Interviewer: The target is antibiotic biosynthesis monooxygenase from Oceanidesulfovibrio: MVMSDDAVIVLAMLTFKNGLPREVRDFLPELVAKTRAEAGCIRYVPHLPSENDSKLYFHEEWENATALEKHAASEHLKKFRELAAPHLVDGKSDVTLWRAIA

The starting antibody Fv, numbered sequentially along each chain, is: VH: QVQLPESGPRLVKPSETLSLTCSVSGESIDLDYKKWTWIRQHPGKGLEWIGNIPYWFLTVYSPSLKTRLTISIDTSKNQFYLRLNSATAADTAVYYCARREIKFEDDDDDITVKVVWGQGTTVTVSS VL: DIVMTQSPLSLPVTPGEPASISCRSSQSLVESSGYNLLDWYLQKPGQSPQLLIYLGSNRASGVPDRFSGSGSGTYFTLKISRVEAEDVGVYYCMQPTLTLSTFGQGTKVEIK

Predicted complex (target, then binder):
């Protein structure tokens, strides 16, 4: 695999007050399809816990910081934020940046 | 037009907490991808980056201040804040808030960067 | 930490003459996209700083074309082709990465 030292790994956790809202669930295929089509998107995978739908977990990888910032400004992510925000515990998400160790 | 006035006490006693507010007008900070930043400038010295908070992304602090520093947001007031605990005379400075935005053009790889600075507020740490 | 080192720290100029300021980073600022993550700012006397150049070489809106930025990786230059009296102030380079930002020490440009 040809990966640059610039690669940015994002782990993002969203926790919902009353489980995954239908409008968020219904938009996820569009969010994922459009995000994976972005230049510099290496990985973009949402997950649910195996036993419930109280959380949504994104595993993301971007070629560089500029690619991630372009994604952050995208219309499809803005739409997702608008759909999700009213349903989030404390109105926020837990987003962290990582690097590969192996 | 985006404006970022800074406010807070101009005199802080040693060992107390330095607390400042950046009031944002002309845009919302609660769903933005923009970097909302604190910078300071000691008397007669250069600019020192303190930290920034993107609302949905990782808050980043200067390593030298990290143990004393908190940057936070109140989205209902469209404000973000600086708290610097255990103030000393070395914290005397002009404090600026700023916002750096990367705009991506529809039509290829062109990007534009826009930066707005507040006017700055002087904080003196003295007995 | 990425250290940003400017040279010179003080630059007396005569209006109409060119000026050049350098900035060296302790780590490469070019990313795989080809962008150089390096801004230049000017702080005029008594004012807040203002953006002049972003991403190594792009002039910010409203900045006169006598200002130009160049360089890549670890070494960057700001040039003023013909200095005007309004160009006095302190010039800073700054690296704006996602995780940690740093300013150079500043270069004071003043009339001889």
């Amino acid at each position: 695999m040809v990966m640059s030292d610039d690669a940015v790994i994002v782990l993002a956790m969203l926790t919902f007050k009353n489980g995954l809202p239908r409008e968020v669930r219904d938009f996820l295929p569009e969010l994922v399809a459009k995000t994976r089509a972005e230049a510099g998107c290496i990985r973009y995978v949402p997950h649910l816990p195996s036993e419930n739908d109280s959380k949504l977990y994104f595993h993301e990888e971007w070629e560089n910081a500029t690619a991630l910032e372009k994604h952050a400004a995208s219309e499809h992510l803005k739409k997702f934020r608008e759909l999700a925000a009213p349903h989030l515990v404390d109105g926020k998400s837990d987003v962290t940046l990582w690097r590969a160790i192996a | 037009q985006v404006q970022l006035p800074e406010s807070g006490p101009r005199l802080v006693k040693p060992s107390e907490t330095l607390s400042l507010t950046c009031s944002v007008s002309g845009e919302s900070i609660d769903l933005d991808y923009k970097k909302w930043t604190w910078i300071r400038q000691h008397p007669g010295k250069g600019l020192e980056w303190i930290g920034n908070i993107p609302y949905w992304f990782l808050t980043v602090y200067s390593p030298s201040l990290k143990t004393r520093l908190t940057i936070s947001i109140d989205t209902s007031k469209n404000q973000f804040y600086l708290r610097l605990n255990s103030a000393t005379a070395a914290d005397t400075a002009v404090y600026y808030c700023a916002r750096r935005e990367i705009k991506f053009e529809d039509d290829d790889d062109d990007i534009t960067v826009k930066v707005v600075w507040g006017q700055g507020t002087t904080v003196t740490v003295s007995s | 930490d990425i250290v940003m080192t400017q040279s010179p720290l003080s630059l007396p100029v005569t209006p109409g003459e060119p000026a050049s300021i350098s900035c060296r980073s302790s780590q490469s600022l070019v990313e795989s996209s080809g962008y150089n993550l390096l801004d230049w700012y000017l702080q005029k006397p008594g004012q807040s700083p203002q953006l002049l150049i972003y991403l190594g070489s792009n002039r910010a809106s409203g900045v006169p074309d006598r200002f130009s930025g160049s360089g890549s990786g670890t070494y960057f230059t700001l040039k003023i082709s013909r200095v005007e009296a309004e160009d006095v102030g302190v010039y800073y380079c700054m690296q704006p990465t996602l995780t940690l930002s740093t300013f150079g020490q500043g270069t004071k440009v003043e009339i001889k």

Every structure and effect here is predicted rather than measured.

What does heavy tyrosine 55 to leucine do?

Designer: Computed binding goes up, making this variant the incumbent. Tyr55 has no steady target contact, while leucine grazes target Ala72. A smaller nonpolar side chain may fit more easily against that helix.

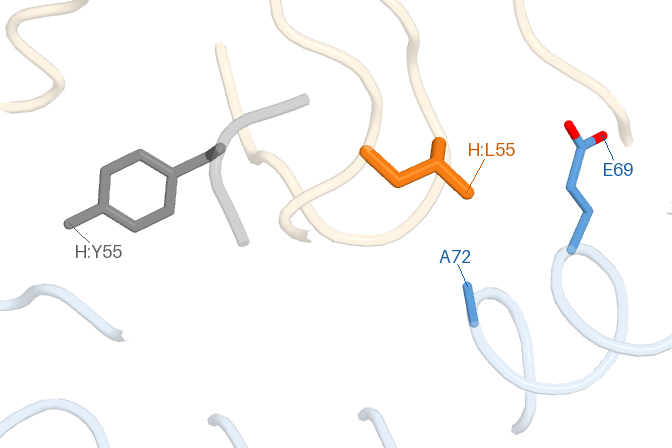
Heavy tyrosine 55 to leucine near target Glu69 and Ala72, with the old side chain overlaid in gray, the new in orange and target residues in blue. The close-ups each come from a single predicted structure, whose polar contacts are dashed; the text goes by what most predictions agree on, which may be fewer bonds.

Interviewer: What about heavy aspartate 32 to threonine, heavy leucine 58 to isoleucine and light leucine 98 to arginine?

Designer: Predicted binding is much weaker, with no reliable pose. In the incumbent, heavy Asp32 forms a salt bridge with target Arg81, and both leucines touch target Leu97. Arginine may suit that nonpolar contact poorly, but its effect isn't isolated.

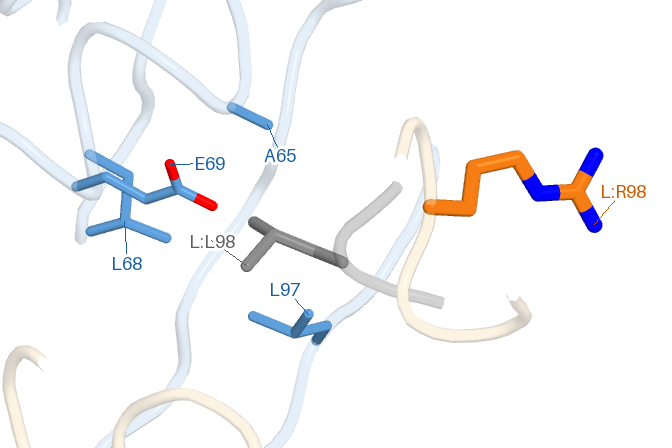
Light leucine 98 to arginine, with target Ala65, Leu68, Glu69 and Leu97.

Interviewer: And heavy aspartate 32 to leucine, heavy phenylalanine 104 to glutamine and light glutamate 31 to glutamine?

Designer: The predicted effect is strongly negative, and the pose is uncertain. Heavy Phe104 lies along target Thr66, Glu69, Lys70 and Ala73, while light Glu31 hydrogen-bonds to Thr66. Glutamine may replace neither the broad ring nor the charged acceptor well.

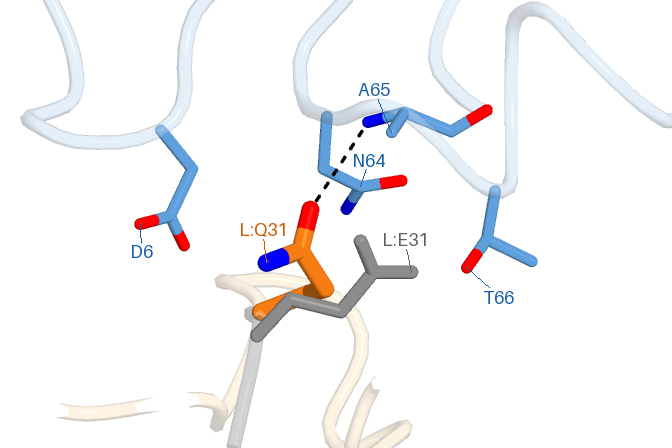
Light glutamate 31 to glutamine, with target Asn64, Ala65 and Thr66.

Interviewer: Light serine 33 to arginine with light tyrosine 35 to tryptophan?

Designer: Computed binding drops sharply, leaving no dependable pose. Ser33 brushes target Asn64 and Thr66, and Tyr35 rests on Thr66. The larger replacements may crowd the start of that helix.

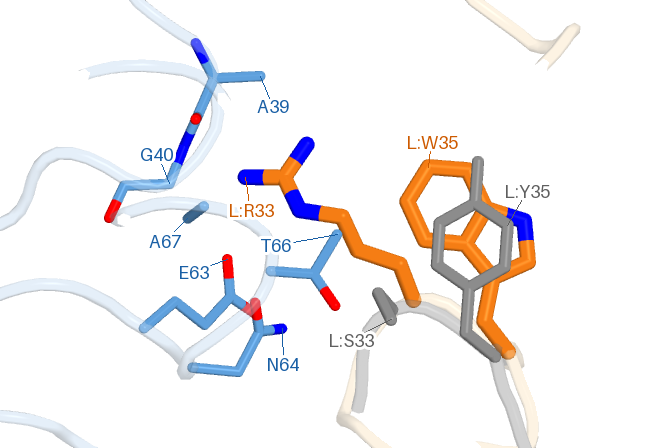
Light serine 33 to arginine and tyrosine 35 to tryptophan, near target Asn64 and Thr66.

Interviewer: How about heavy tryptophan 56 to arginine, light serine 32 to alanine and light leucine 98 to glutamate?

Designer: That is computed to be highly unfavorable, with the placement unresolved. Heavy Trp56 contacts target Leu77, Arg81 and Val95, and light Leu98 contacts target Glu69, so each new charge could meet a like charge. Alanine also removes the hydroxyl from light Ser32, which bonds to target Asn64.

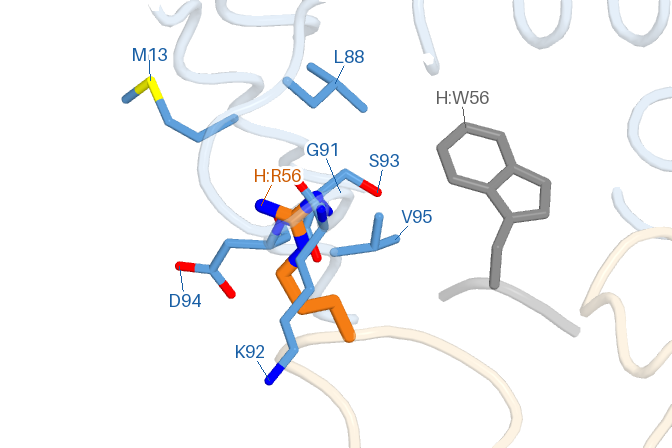
Heavy tryptophan 56 to arginine, overlaid on the incumbent's pose near target Leu88, Ser93 and Val95.

Interviewer: Heavy leucine 58 to arginine plus light serine 33 to leucine?

Designer: Predicted binding is far weaker, and no trustworthy pose emerges. Heavy Leu58 makes a hydrophobic contact with target Leu97, and light Ser33 sits by polar target Asn64 and Thr66. Either replacement could be a chemical mismatch.

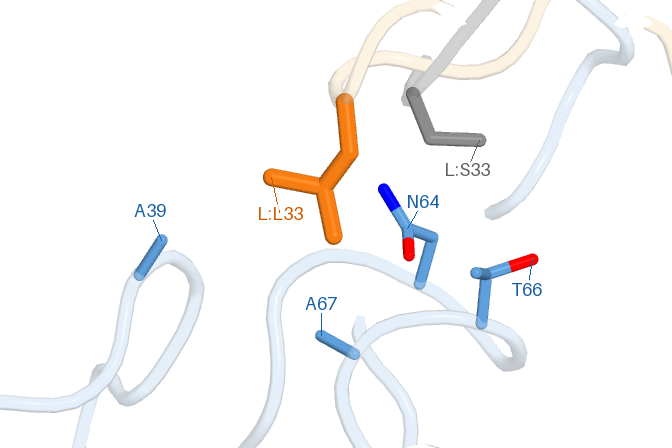
Light serine 33 to leucine, with target Asn64 and Thr66.

Interviewer: What of heavy phenylalanine 57 to tyrosine, light glutamate 31 to leucine and light tyrosine 35 to threonine?

Designer: Computed binding goes down steeply, without a settled pose. Heavy Phe57 has no steady contact in this incumbent, but both light residues engage target Thr66. Leucine cannot make glutamate's side-chain hydrogen bonds, and threonine offers less surface than tyrosine.

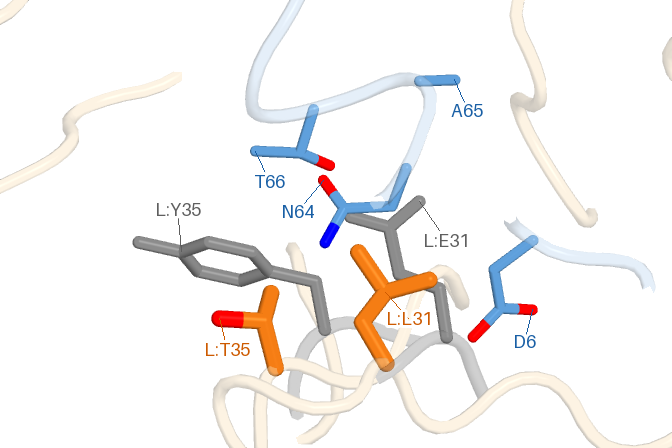
Light glutamate 31 to leucine and tyrosine 35 to threonine, near target Asn64 and Thr66.

Interviewer: And heavy aspartate 108 to glutamate, light serine 32 to alanine and light tyrosine 35 to histidine?

Designer: The predicted effect is very negative, and the new contacts are unclear. Heavy Asp108 only skims target Lys70, whereas light Ser32 bonds to target Asp6 and Asn64, and light Tyr35 covers target Thr66. That suggests, without proving, a light-chain cause.

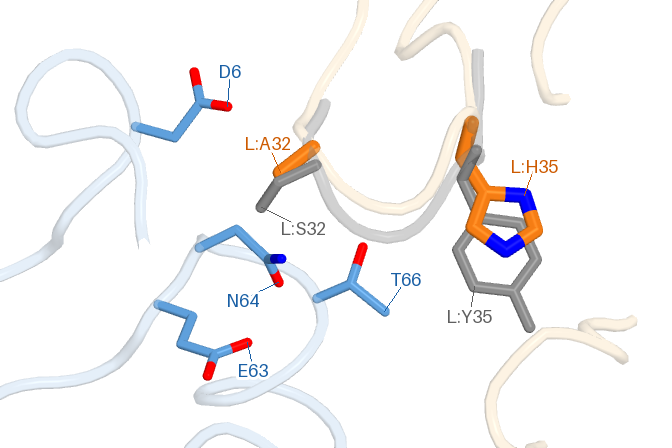
Light serine 32 to alanine and tyrosine 35 to histidine, with target Asp6, Asn64 and Thr66.

Interviewer: What does heavy aspartate 32 to threonine do alone?

Designer: Predicted binding is weaker. The salt bridge to target Arg81 gives way to glancing contacts with Ala72, Ala73 and Arg81. The lost charge may contribute, or branched threonine may fit this loop poorly.

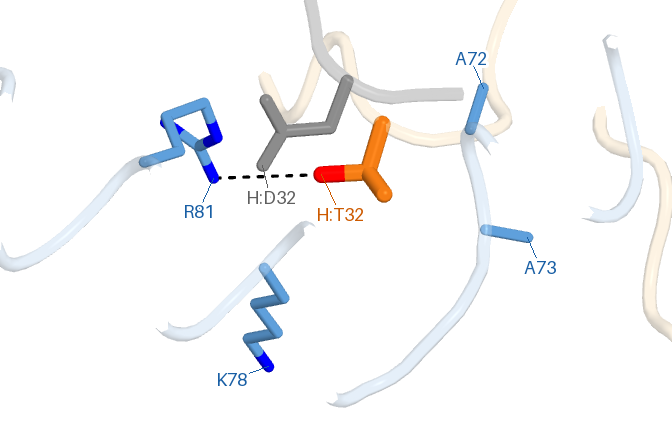
Heavy aspartate 32 to threonine, with target Ala72, Ala73 and Arg81.

Interviewer: How about heavy tyrosine 33 to threonine, heavy isoleucine 102 to threonine and light valine 30 to leucine?

Designer: The combination is computed to be favorable and becomes the incumbent. Heavy Thr33 still meets target Ala73, heavy Thr102 touches target Glu69 less than isoleucine does, and light residue 30 still grazes target Asp6. Light Ser32 gains a hydrogen bond to Asp6, which may help, though no single substitution can be credited.

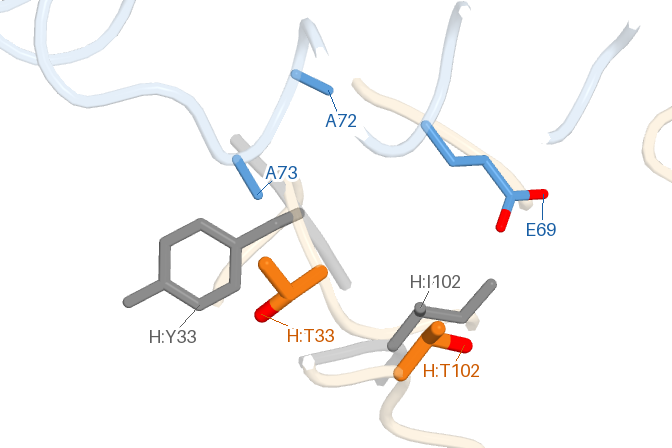
Heavy tyrosine 33 and isoleucine 102 each to threonine, near target Glu69 and Ala73.

Interviewer: In the light chain, serine 32 to alanine, serine 33 to arginine and tyrosine 35 to aspartate?

Designer: Computed binding falls a long way. Ala32 touches target Glu63 and Arg33 forms a salt bridge with it, but the hydrogen bonds to target Asp6 and Asn64 vanish, as does the ring's contact with Thr66. The new pairing apparently cannot compensate.

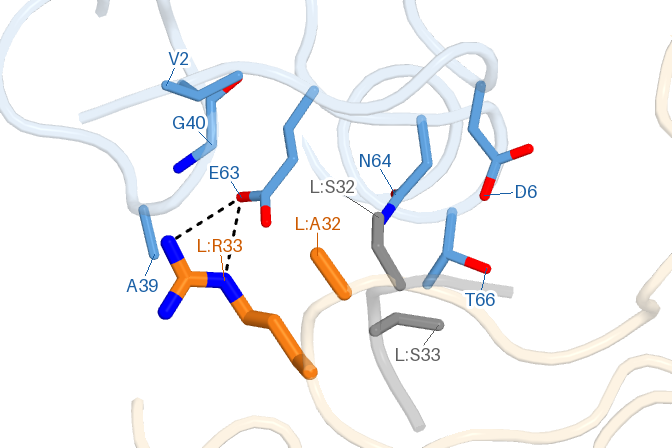
Light serine 32 to alanine and serine 33 to arginine, with target Asp6, Glu63 and Asn64.

Interviewer: Heavy aspartate 32 to glycine with heavy valine 60 to leucine?

Designer: Predicted binding is stronger, so both are kept. The bridge to target Arg81 is lost, and heavy residue 60 has no steady contact either way. Heavy Trp56 shifts from target Ala72 and Val95 to Ala85 and Leu88, while heavy Phe57 trades target Lys92 for Leu14. Glycine's flexibility or leucine's bulk may let those rings resettle.

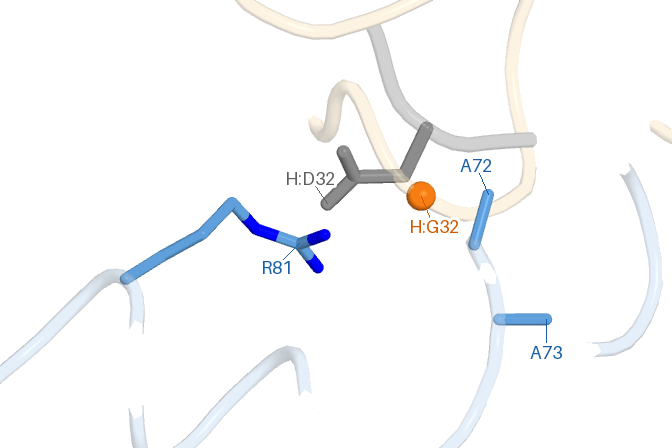
Heavy aspartate 32 to glycine, with target Ala72, Ala73 and Arg81.

Interviewer: And heavy proline 54 to arginine?

Designer: Computed binding is about unchanged, and the incumbent stays. Proline has no steady contact, whereas arginine pairs with target Glu69. However, heavy Lys35 loses its own bridge to Glu69, and heavy Phe57 its backbone bond to target Val95, so gains and losses may cancel.

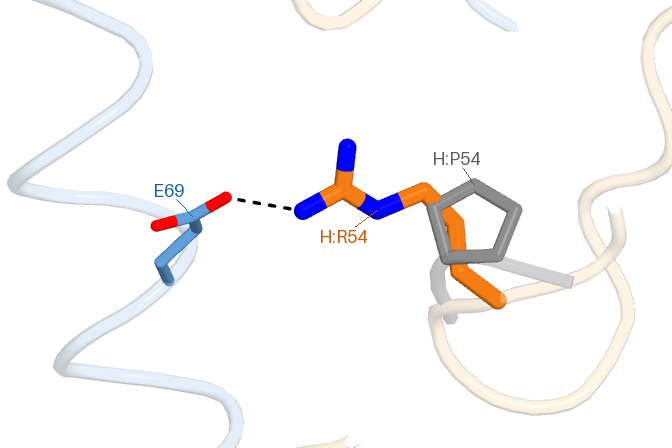
Heavy proline 54 to arginine, with target Glu69.

Interviewer: What about light serine 32 to proline?

Designer: The predicted effect is strongly negative. Proline still touches target Asp6 and Asn64, but has neither a hydroxyl nor a backbone NH. Losing serine's hydrogen bonds is the likely cost.

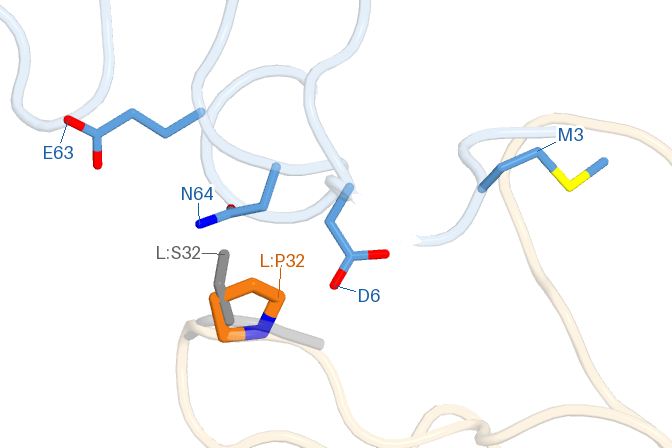
Light serine 32 to proline, with target Asp6 and Asn64.

Interviewer: Which design comes out best?

Designer: The one carrying heavy Gly32, Thr33, Leu55, Leu60 and Thr102 with light Leu30. Its predicted binding is much stronger than the starting design's: VH: QVQLPESGPRLVKPSETLSLTCSVSGESIDLGTKKWTWIRQHPGKGLEWIGNIPLWFLTLYSPSLKTRLTISIDTSKNQFYLRLNSATAADTAVYYCARRETKFEDDDDDITVKVVWGQGTTVTVSS VL: DIVMTQSPLSLPVTPGEPASISCRSSQSLLESSGYNLLDWYLQKPGQSPQLLIYLGSNRASGVPDRFSGSGSGTYFTLKISRVEAEDVGVYYCMQPTLTLSTFGQGTKVEIK

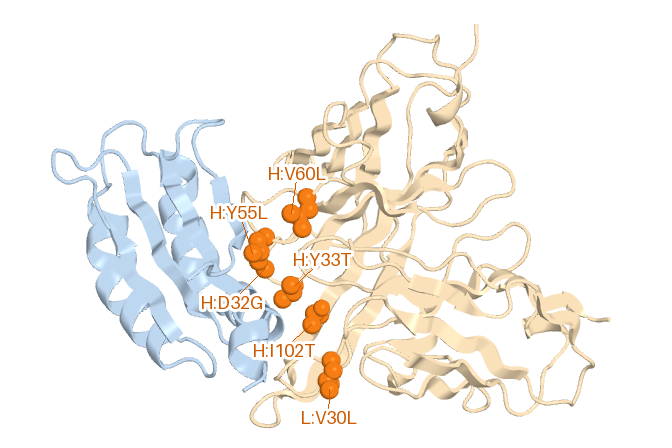
The final complex, with the target pale blue, the binder pale orange and substituted side chains as orange spheres.

Interviewer: What does this target want from a binder?

Designer: The predictions favor hydrophobic side chains at heavy 55 to 58, against target Leu14, Leu68, Leu88, Val95 and Leu97. Along the helix spanning target Ala65 to Ala73, they favor keeping aromatic heavy Phe104 and light Tyr35, nonpolar light Leu98, and positive heavy Lys35 opposite target Glu69. Light Glu31 and Ser32 supply hydrogen bonds around target Asp6, Asn64 and Thr66.

They disfavor proline at light 32 and threonine at heavy 32, although the salt bridge there is dispensable. Charges at heavy 56, heavy 58 or light 98, and bulk at light 33, also look best avoided, though that evidence comes only from combined substitutions.